Interviewer: The target is 50S ribosomal protein L11 methyltransferase from Gammaproteobacteria, with this sequence: MPEVFELPEENLFNVFNILLLENKHRLVKQLKKCYEPNVHGHKTWSSSFLLMDYFQTHNIIKRSSDVIELGCGWGAASIYCKKNGAKSVTGLDIDDNVFPYLEVQAALNDVTIKESRRSYEKLTARHLAQYNLMIGADICFWDDLAVKLEKLFKRALGAGVKRILLADPGRQPFLDLAERCQNFAKVDLREWYVCDPEYFDGYVLDLKPKTSKKAN

The starting binder is a nanobody of 121 residues: QVQLQESGGGLVQAGGSLRLSCTYSGQTSGVNAVGWFRQAPGKERETVATIGIRLGRTQYADAVKGRFTISRDNAKDTVYLEMNSLKPEDTAVYYCASAQFGGSLRNSDNWGQGTQVTVSS

Predicted structure:
């Protein structure tokens, strides 16, 4: 289970050995004067903590990991990956107003996260071939996003991505996506919880290429 | 649009017991967790106990462990707090809150109106 340390500065907390900004932090207030993220881009989502706990429990992040985070927001899960030794980490988000927040939070943790403003449809097989791990936290809100993610996951696994890990609180489009992924991937869908920074539960979807794919 | 109603508060002697109920209604299909919180006069609101609706996992504040039990009845969309061995320090307004789709209980938008619990010495 993760632990939260008592923080020396207000509105800044430490969980999974990374420093995270709360919405009330003075740096966040300063950023909001210049950068207004859309409705999905102005907080750390609880599914990020599910992912970080899953990564820690299963020792997912390796020094060989080349990670892309879909819908990275302020980058909590990306920062975790880089701080735990990933070779490279790219945060992808369509709303580039999140990146200044990611940059400040990454700097607090002495890491640098590569940034990419790109829609899922523009992630080609050649682009995807540079990653071996794809992650996302609470990114499957609607049925049309689930369709886009399904197509992206097929493309990513075909391009050589070894593993895709999504955490979600249990939204129906996400559960439908998990079911449909059985058609092209080795699927593990598990209930997951954390007790720190407070109780959250949901699911982790863990996708791998099928072991008997035909050669060529 | 989840609405919560607390009941079961009242006046009780130290060492006594009370059972609080929290019934939630409205758009309840996404409710993932329910928690009990309390606030004594002049003090900050604090977490008492939480329960995950789907998994049934519980968490308790240290001050109430072994004395309070949180439970759920999903058929009735109701969460209970059984409070035993009550102490004057437990005197507070007790609130329930719900979280949907992985939202925070402590920072929830969905709170009940509260029910007073008073423990006399």
């Amino acid at each position: 289970m993760p632990e939260v340390f008592e923080l020396p500065e207000e509105n800044l907390f430490n969980v999974f050995n990374i420093l995270l900004l709360e919405n009330k932090h003075r740096l966040v207030k300063q950023l909001k004067k210049c950068y207004e993220p859309n409705v999905h881009g102005h907080k750390t989502w609880s599914s990020s903590f599910l992912l970080m706990d899953y990564f820690q429990t299963h020792n997912i992040i390796k020094r060989s990991s080349d990670v892309i985070e879909l819908g990275c927001g302020w980058g909590a899960a990306s920062i975790y990956c880089k701080k735990n030794g990933a070779k490279s980490v790219t945060g992808l988000d369509i709303d580039d107003n999140v990146f200044p927040y990611l940059e400040v939070q990454a700097a607090l943790n002495d890491v640098t996260i590569k940034e990419s403003r790109r829609s899922y449809e523009k992630l080609t097989a050649r682009h995807l071939a540079q990653y071996n791990l794809m992650i996302g936290a609470d990114i499957c809100f609607w049925d049309d996003l689930a369709v886009k993610l399904e197509k992206l996951f097929k493309r990513a696994l075909g391009a050589g991505v070894k593993r895709i890990l999504l955490a979600d609180p249990g939204r129906q489009p996400f559960l439908d996506l998990a079911e449909r992924c059985q058609n092209f991937a080795k699927v593990d869908l598990r209930e997951w919880y954390v007790c720190d920074p407070e109780y959250f539960d949901g699911y982790v979807l863990d996708l791998k290429p099928k072991t008997s794919k035909k050669a060529n | 649009q989840v609405q919560l109603q607390e009941s079961g508060g009242g006046l009780v002697q130290a060492g006594g017991s009370l059972r609080l109920s929290c019934t939630y209604s409205g758009q309840t299909s996404g409710v993932n967790a329910v928690g009990w919180f309390r606030q004594a006069p002049g003090k900050e609101r604090e977490t008492v106990a939480t329960i995950g609706i789907r998994l049934g996992r519980t968490q308790y504040a240290d001050a109430v462990k072994g004395r309070f039990t949180i439970s759920r009845d999903n058929a009735k969309d109701t969460v209970y707090l059984e409070m035993n061995s009550l102490k004057p320090e437990d005197t507070a307004v007790y609130y329930c809150a719900s979280a949907q789709f992985g939202g925070s209980l402590r920072n929830s938008d969905n709170w009940g109106q509260g029910t007073q619990v008073t423990v006399s010495s």

Where do they meet?

Designer: Mostly on target loops and two strand residues, Glu191 and Tyr203, numbering each chain sequentially rather than by an antibody scheme. In the binder's CDR2, Arg54 forms a salt bridge with target Asp201, while Leu55, Arg57 and Gln59 lie along target Glu191, Tyr193, Cys195 and Tyr199. CDR3 reaches target Ser46, Pro169, Arg171 and Glu198. All structures and binding effects here are computed, not measured.

Interviewer: Each round mutates the best binder so far, the template. If we introduce Gly102Leu, should we expect an improvement?

Designer: No, expect a steep decline. Binder Gly102 hydrogen-bonds through its backbone to target Ser46, and with leucine there the nanobody cannot be placed reliably. This part of CDR3 may need glycine's small size or flexibility.

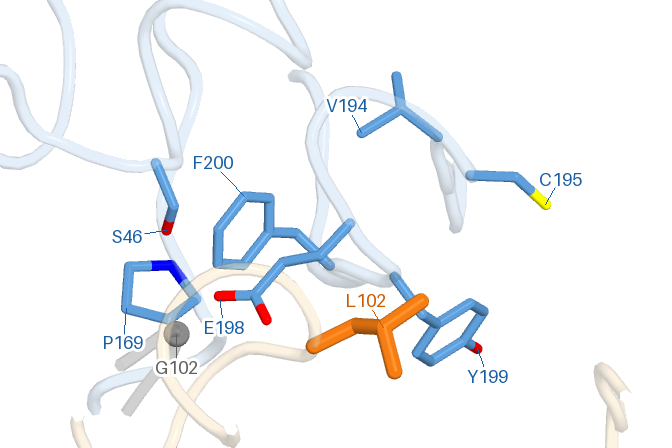
Gly102Leu laid onto the template's pose near target Ser46, Pro169 and Glu198, with the old side chain gray, the new one orange and target residues blue. Dashes in these pictures mark polar contacts in a single prediction; a bond that most other predictions lack is treated as absent in the text.

Interviewer: Does Arg57Val give the target a stronger partner than the template?

Designer: Yes, a much stronger one is predicted. Valine gives up arginine's hydrogen bond to target Tyr193 but still rests against that ring and Tyr199. A compact, nonpolar side chain probably suits these aromatics better than a long, charged one. Binder Asn32 gains a hydrogen bond to target Asp201, and binder Ala33 meets target Tyr199, though binder Arg54 loses its bond to target Pro169 and binder Gln59 leaves Tyr199. This becomes the template.

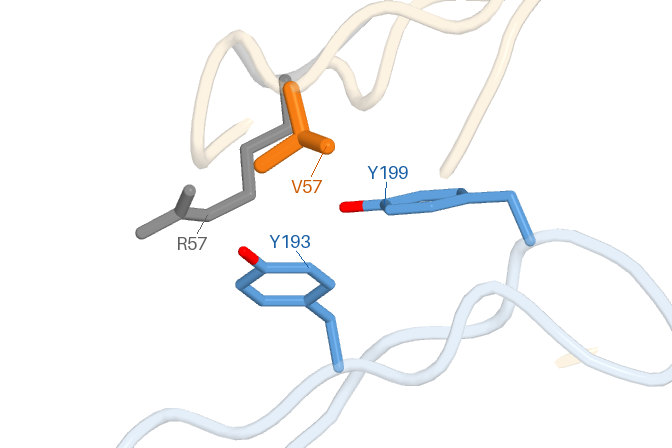
Arg57Val beside target Tyr193 and Tyr199.

Interviewer: If Arg54Met/Leu55Arg goes in, is the complex more or less stable?

Designer: Far less stable, by prediction. In the template, binder Arg54 forms a salt bridge with target Glu191, bonds to the Gly202 backbone and lies against Tyr203, while binder Leu55 covers target Glu191 and Tyr193. The variant has no dependable pose. Moving the charge along by one residue apparently fails to replace that arrangement, though either mutation could be responsible.

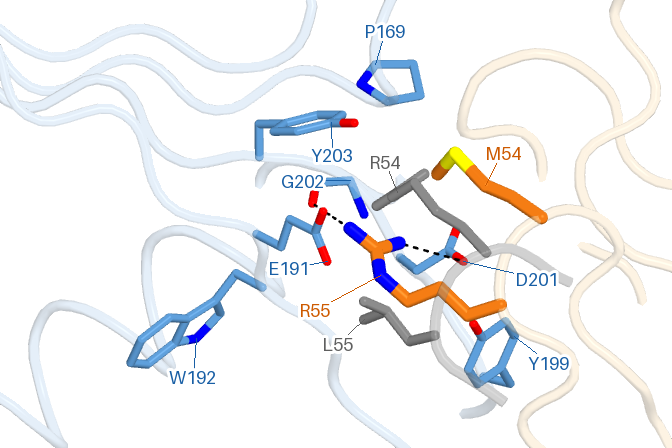
Arg54Met/Leu55Arg near target Glu191, Asp201, Gly202 and Tyr203.

Interviewer: Judge Arg54Ile on its own: does binding drop?

Designer: Yes, predicted binding drops sharply. Isoleucine touches target Glu191 and Tyr203, but its side chain can supply neither the salt bridge nor the hydrogen bond. Binder Asn32 and Ala33 lose their contacts too. Nonpolar contact alone seems inadequate beside this acidic patch.

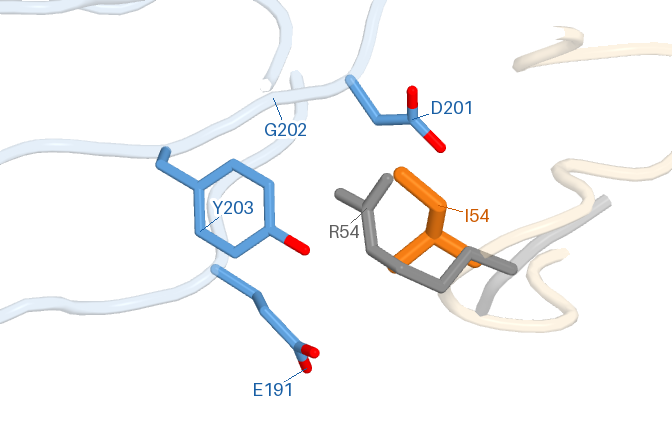
Arg54Ile among target Glu191, Asp201, Gly202 and Tyr203.

Interviewer: Is Leu55Thr/Val57Arg predicted to strengthen or weaken binding?

Designer: To weaken it greatly. Threonine trades leucine's contacts with target Glu191 and Tyr193 for a hydrogen bond to Asp201. Arginine recovers its bond to target Tyr193, while binder Ala33 leaves target Tyr199. Undoing the helpful valine is a plausible cost despite the added hydrogen bonds, but threonine's share is unknown.

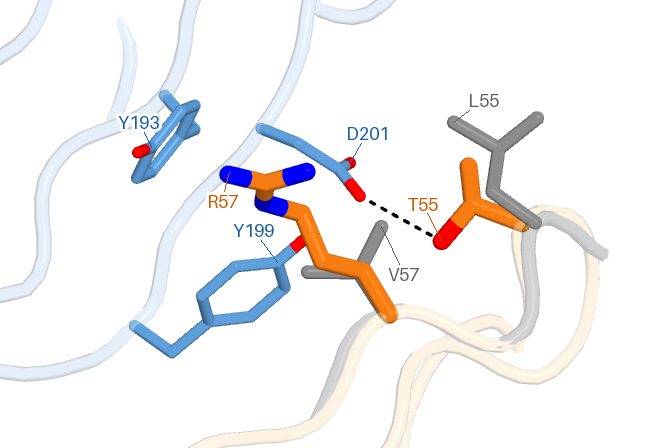
Leu55Thr/Val57Arg near target Tyr193, Tyr199 and Asp201, with the old binder laid onto the new pose.

Interviewer: Should we expect Gly102Tyr to improve the binder?

Designer: No, expect a large decline. The ring reaches target Asp138, Pro169 and Arg171, but the backbone bond to target Ser46 disappears, as does binder Ala33's contact with target Tyr199. As with leucine, I suspect that accommodating a bulky side chain costs the loop more than it gains.

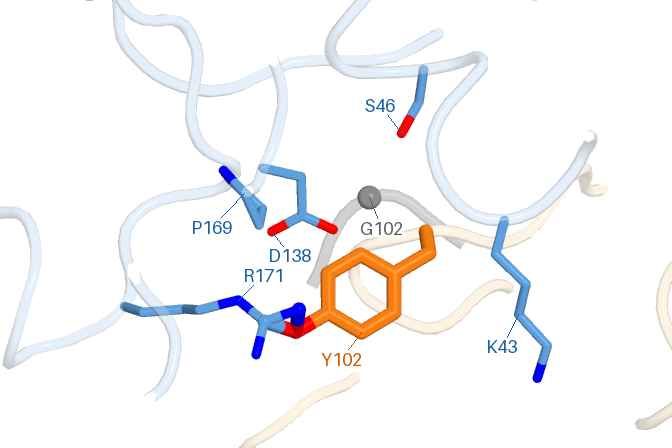
Gly102Tyr with target Ser46, Asp138, Pro169 and Arg171.

Interviewer: Does Arg54Lys make a stronger partner for the target?

Designer: No, an equivalent one in the model. Lysine keeps the salt bridge to target Glu191 and hydrogen-bonds to Tyr203 instead of the Gly202 backbone. Set beside isoleucine, this suggests that positive charge matters more than arginine's exact shape. The template keeps arginine.

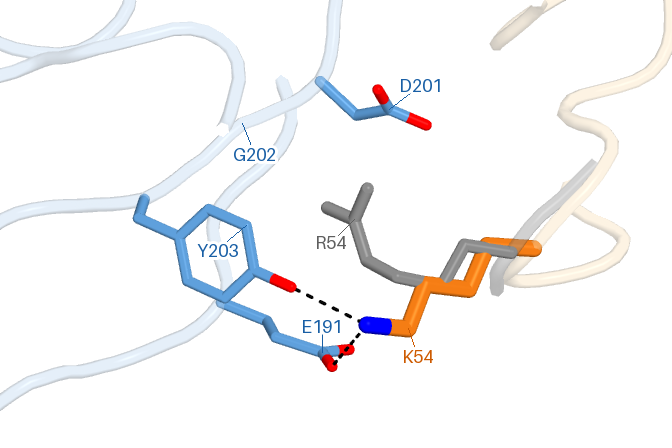
Arg54Lys beside target Glu191, Gly202 and Tyr203.

Interviewer: With Gly102Arg/Ser104Thr, would the complex be more or less stable?

Designer: Much less stable, the prediction says. Arginine hydrogen-bonds to target His40 and lies against Trp45 and Phe141, but brings its positive charge close to target Arg171. Threonine loses serine's hydrogen bond to target Glu198 and only grazes the surface. Repulsion, bulk and the missing bond could all contribute.

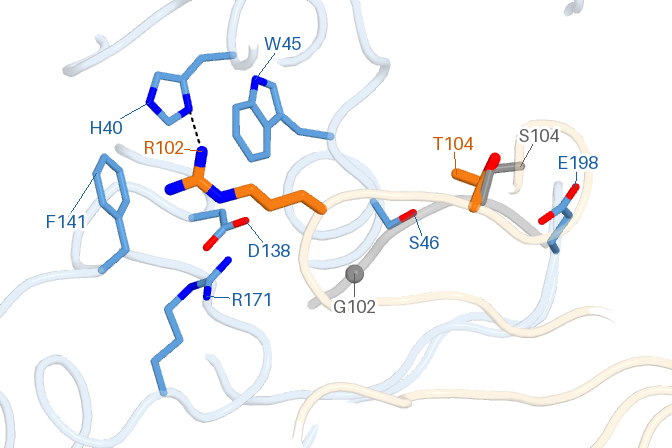
Gly102Arg/Ser104Thr near target His40, Trp45, Arg171 and Glu198, with the old binder laid onto the new pose.

Interviewer: Take Asn32Leu/Val57Arg: does binding fall?

Designer: Yes, modelled binding falls a long way. Leucine cannot reproduce binder Asn32's hydrogen bond to target Asp201, and arginine puts a charge back beside target Tyr193 and Tyr199. No trustworthy pose emerges, so there are no new contacts to help divide the blame.

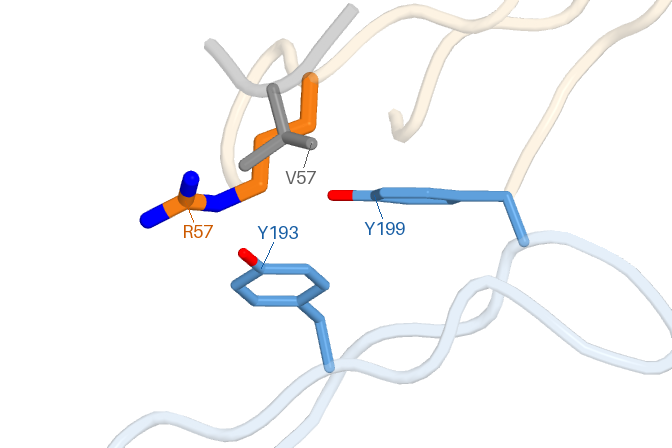
The Val57Arg mutation of this pair, beside target Tyr193 and Tyr199.

Interviewer: Is Asn32Tyr/Gln59Ile expected to strengthen or weaken binding?

Designer: It is predicted to strengthen it. Tyrosine replaces the hydrogen bond to target Asp201 with packing across Tyr199, Phe200 and Asp201. Isoleucine keeps glutamine's contact with target Cys195 and adds Tyr199. Binder Ser104 now meets target Phe200 but loses its bond to Glu198. Binder Gly102 loses its bond to target Ser46, and binder Leu55 leaves target Glu191. Better coverage of the aromatic loop probably outweighs those losses, though neither mutation can take the credit alone. Both enter the template.

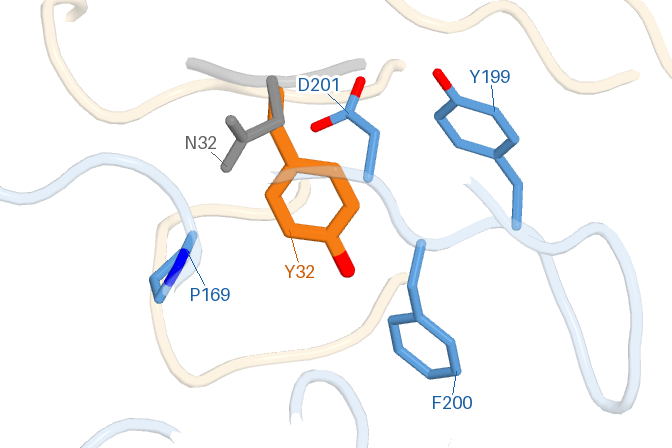
The Asn32Tyr mutation of this pair, with target Tyr199, Phe200 and Asp201.

Interviewer: If we introduce Ser29Phe, should the binder improve?

Designer: No, expect no meaningful change. Neither residue makes lasting contact with the target from this CDR1 position, so the ring seems to have nothing to work with. Serine stays.

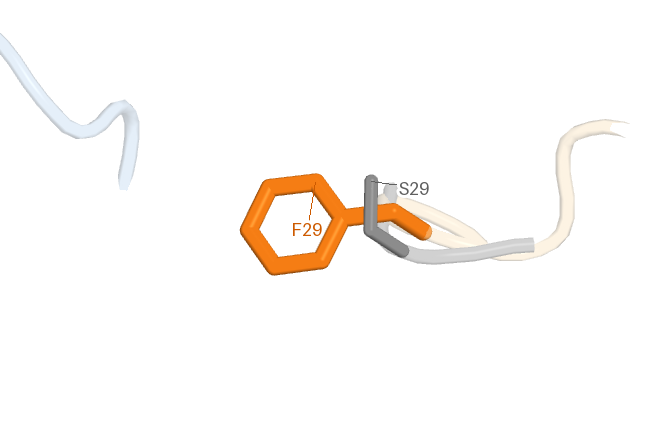
Ser29Phe, with no target residue close enough to be drawn.

Interviewer: Does Ala33Tyr give the target a stronger partner?

Designer: No, a far weaker one is predicted. Binder Ala33 sits against target Tyr199, and swapping its methyl group for a large aromatic side chain leaves no convincing bound arrangement. There is probably room for only a small residue.

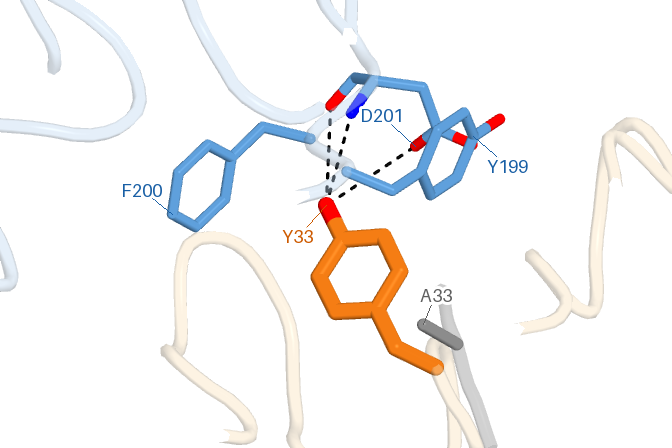
Ala33Tyr near target Tyr199, Phe200 and Asp201.

Interviewer: Would Arg54Thr leave the complex more or less stable?

Designer: Less stable, as computed. In this template, binder Arg54 forms salt bridges with both target Glu191 and Asp201 and leans on Tyr203. Short, neutral threonine holds none of them. Binder Ser104 regains its bond to target Glu198, apparently too little to compensate.

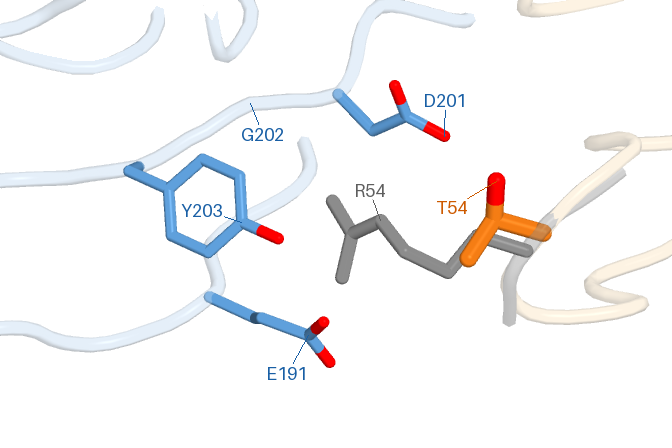
Arg54Thr with target Glu191, Asp201 and Tyr203.

Interviewer: Judge Tyr32Gly/Val57Arg: does binding drop?

Designer: Yes, predicted binding drops heavily. Glycine gives up the ring's contacts with target Tyr199, Phe200 and Asp201, while arginine still lies against target Tyr193 and Tyr199. The nanobody shifts, with binder Phe101 leaving target Gly170 and Arg171, and binder Ser104 leaving target Phe200. Together, these mutations seem to disturb even CDR3.

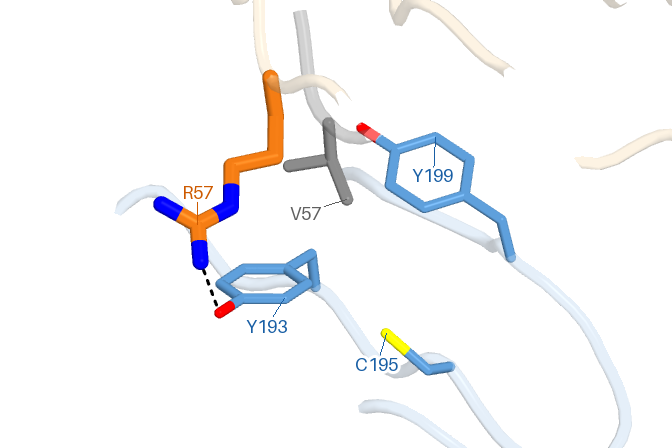
The Val57Arg mutation of this pair, near target Tyr193, Cys195 and Tyr199.

Interviewer: Is Tyr32Phe predicted to strengthen or weaken binding?

Designer: Neither; predicted binding stays about the same. Phenylalanine loses touch with target Asp201 but still covers Tyr199 and Phe200, which suggests that the hydroxyl is dispensable. The template retains tyrosine.

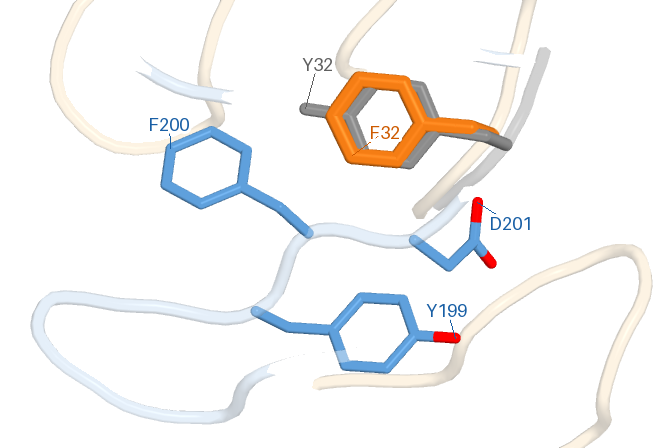
Tyr32Phe beside target Tyr199, Phe200 and Asp201.

Interviewer: Should we expect an improvement from Phe101Trp?

Designer: No, expect much the same binding. Both side chains rest on target Pro169, Gly170 and Arg171. The patch appears to accept a larger aromatic without rewarding it, so phenylalanine stays.

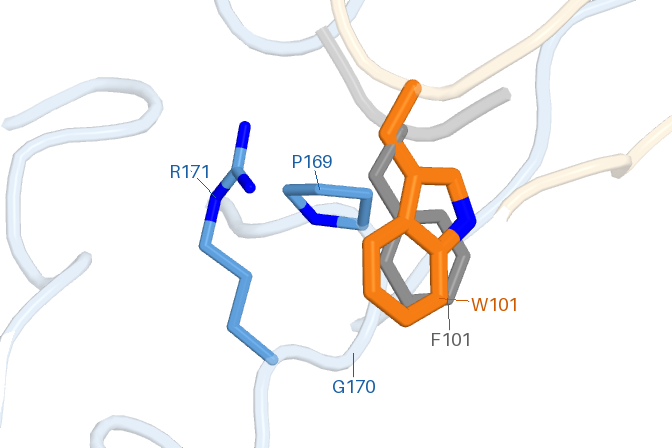
Phe101Trp with target Pro169, Gly170 and Arg171.

Interviewer: Does Gly52Val make a stronger partner than the template?

Designer: No, a much weaker one in the model. Binder Gly52 only brushes target Tyr199, yet with valine the nanobody's placement becomes uncertain. So slight a contact doesn't explain the loss; a branched side chain may crowd the tyrosine or distort CDR2.

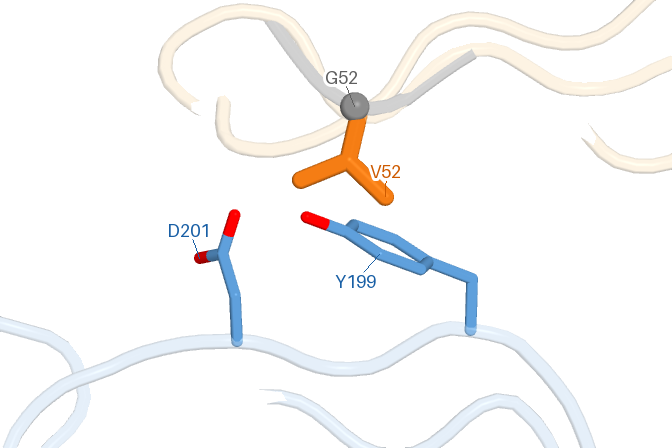
Gly52Val laid onto the template's pose, near target Tyr199 and Asp201.

Interviewer: If Val57Leu/Gly102Glu goes in, is the complex more or less stable?

Designer: It is predicted to be far less stable. Leucine keeps valine's contacts with target Tyr193 and Tyr199. Where glycine hardly met the target, glutamate hydrogen-bonds to target Ser46 and Ser47 and presses against Trp45, Pro169 and the similarly charged Asp138. Binder Arg54 gains bonds to the target backbone but loses its salt bridge to Glu191, and binder Ile59 leaves target Cys195. Repulsion and rearrangement may outweigh the new bonds, though leucine's effect isn't isolated. The template is unchanged.

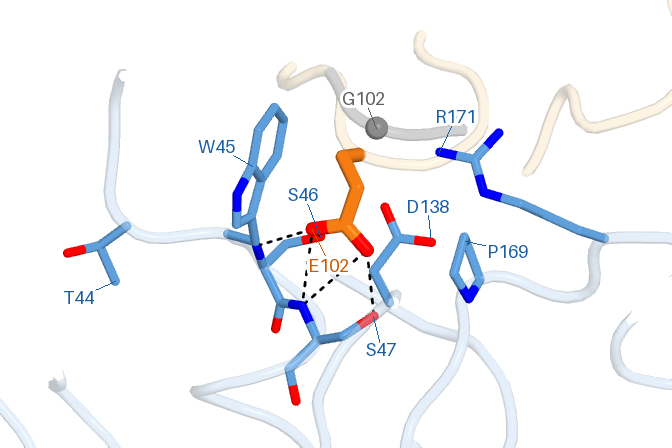
The Gly102Glu mutation of this pair, among target Trp45, Ser46, Ser47 and Asp138.

Interviewer: Which design comes out best overall?

Designer: The one carrying Asn32Tyr/Arg57Val/Gln59Ile, which has a confidently modelled interface and is predicted to bind far better than the start. Its sequence is: QVQLQESGGGLVQAGGSLRLSCTYSGQTSGVYAVGWFRQAPGKERETVATIGIRLGVTIYADAVKGRFTISRDNAKDTVYLEMNSLKPEDTAVYYCASAQFGGSLRNSDNWGQGTQVTVSS

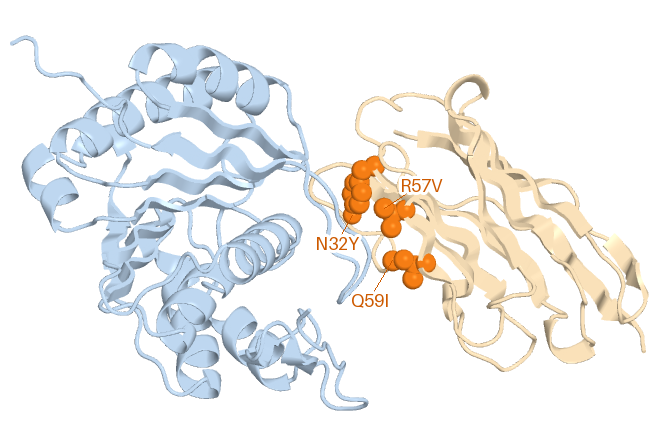
The whole final complex, with the target pale blue, the binder pale orange and the side chains of Asn32Tyr/Arg57Val/Gln59Ile as orange spheres.

Interviewer: What does this target want from a binder?

Designer: The predictions favor uncharged, close-fitting cover over target Tyr193, Cys195, Tyr199 and Phe200. On the binder, valine at 57 has the clearest support, joined by Leu55 and the combination of isoleucine at 59 with tyrosine or phenylalanine at 32. They also favor arginine or lysine at binder position 54, facing the acidic patch of target Glu191 and Asp201. In CDR3, phenylalanine or tryptophan at 101 covers target Pro169 to Arg171, while the backbone of binder Leu105 holds target Glu198.

They favor keeping binder Ala33, Gly52 and Gly102 small. What they disfavor is bulk at those positions, a neutral residue at 54, arginine at 57, and probably a charge of either sign at 102, where target Asp138 and Arg171 both lie close.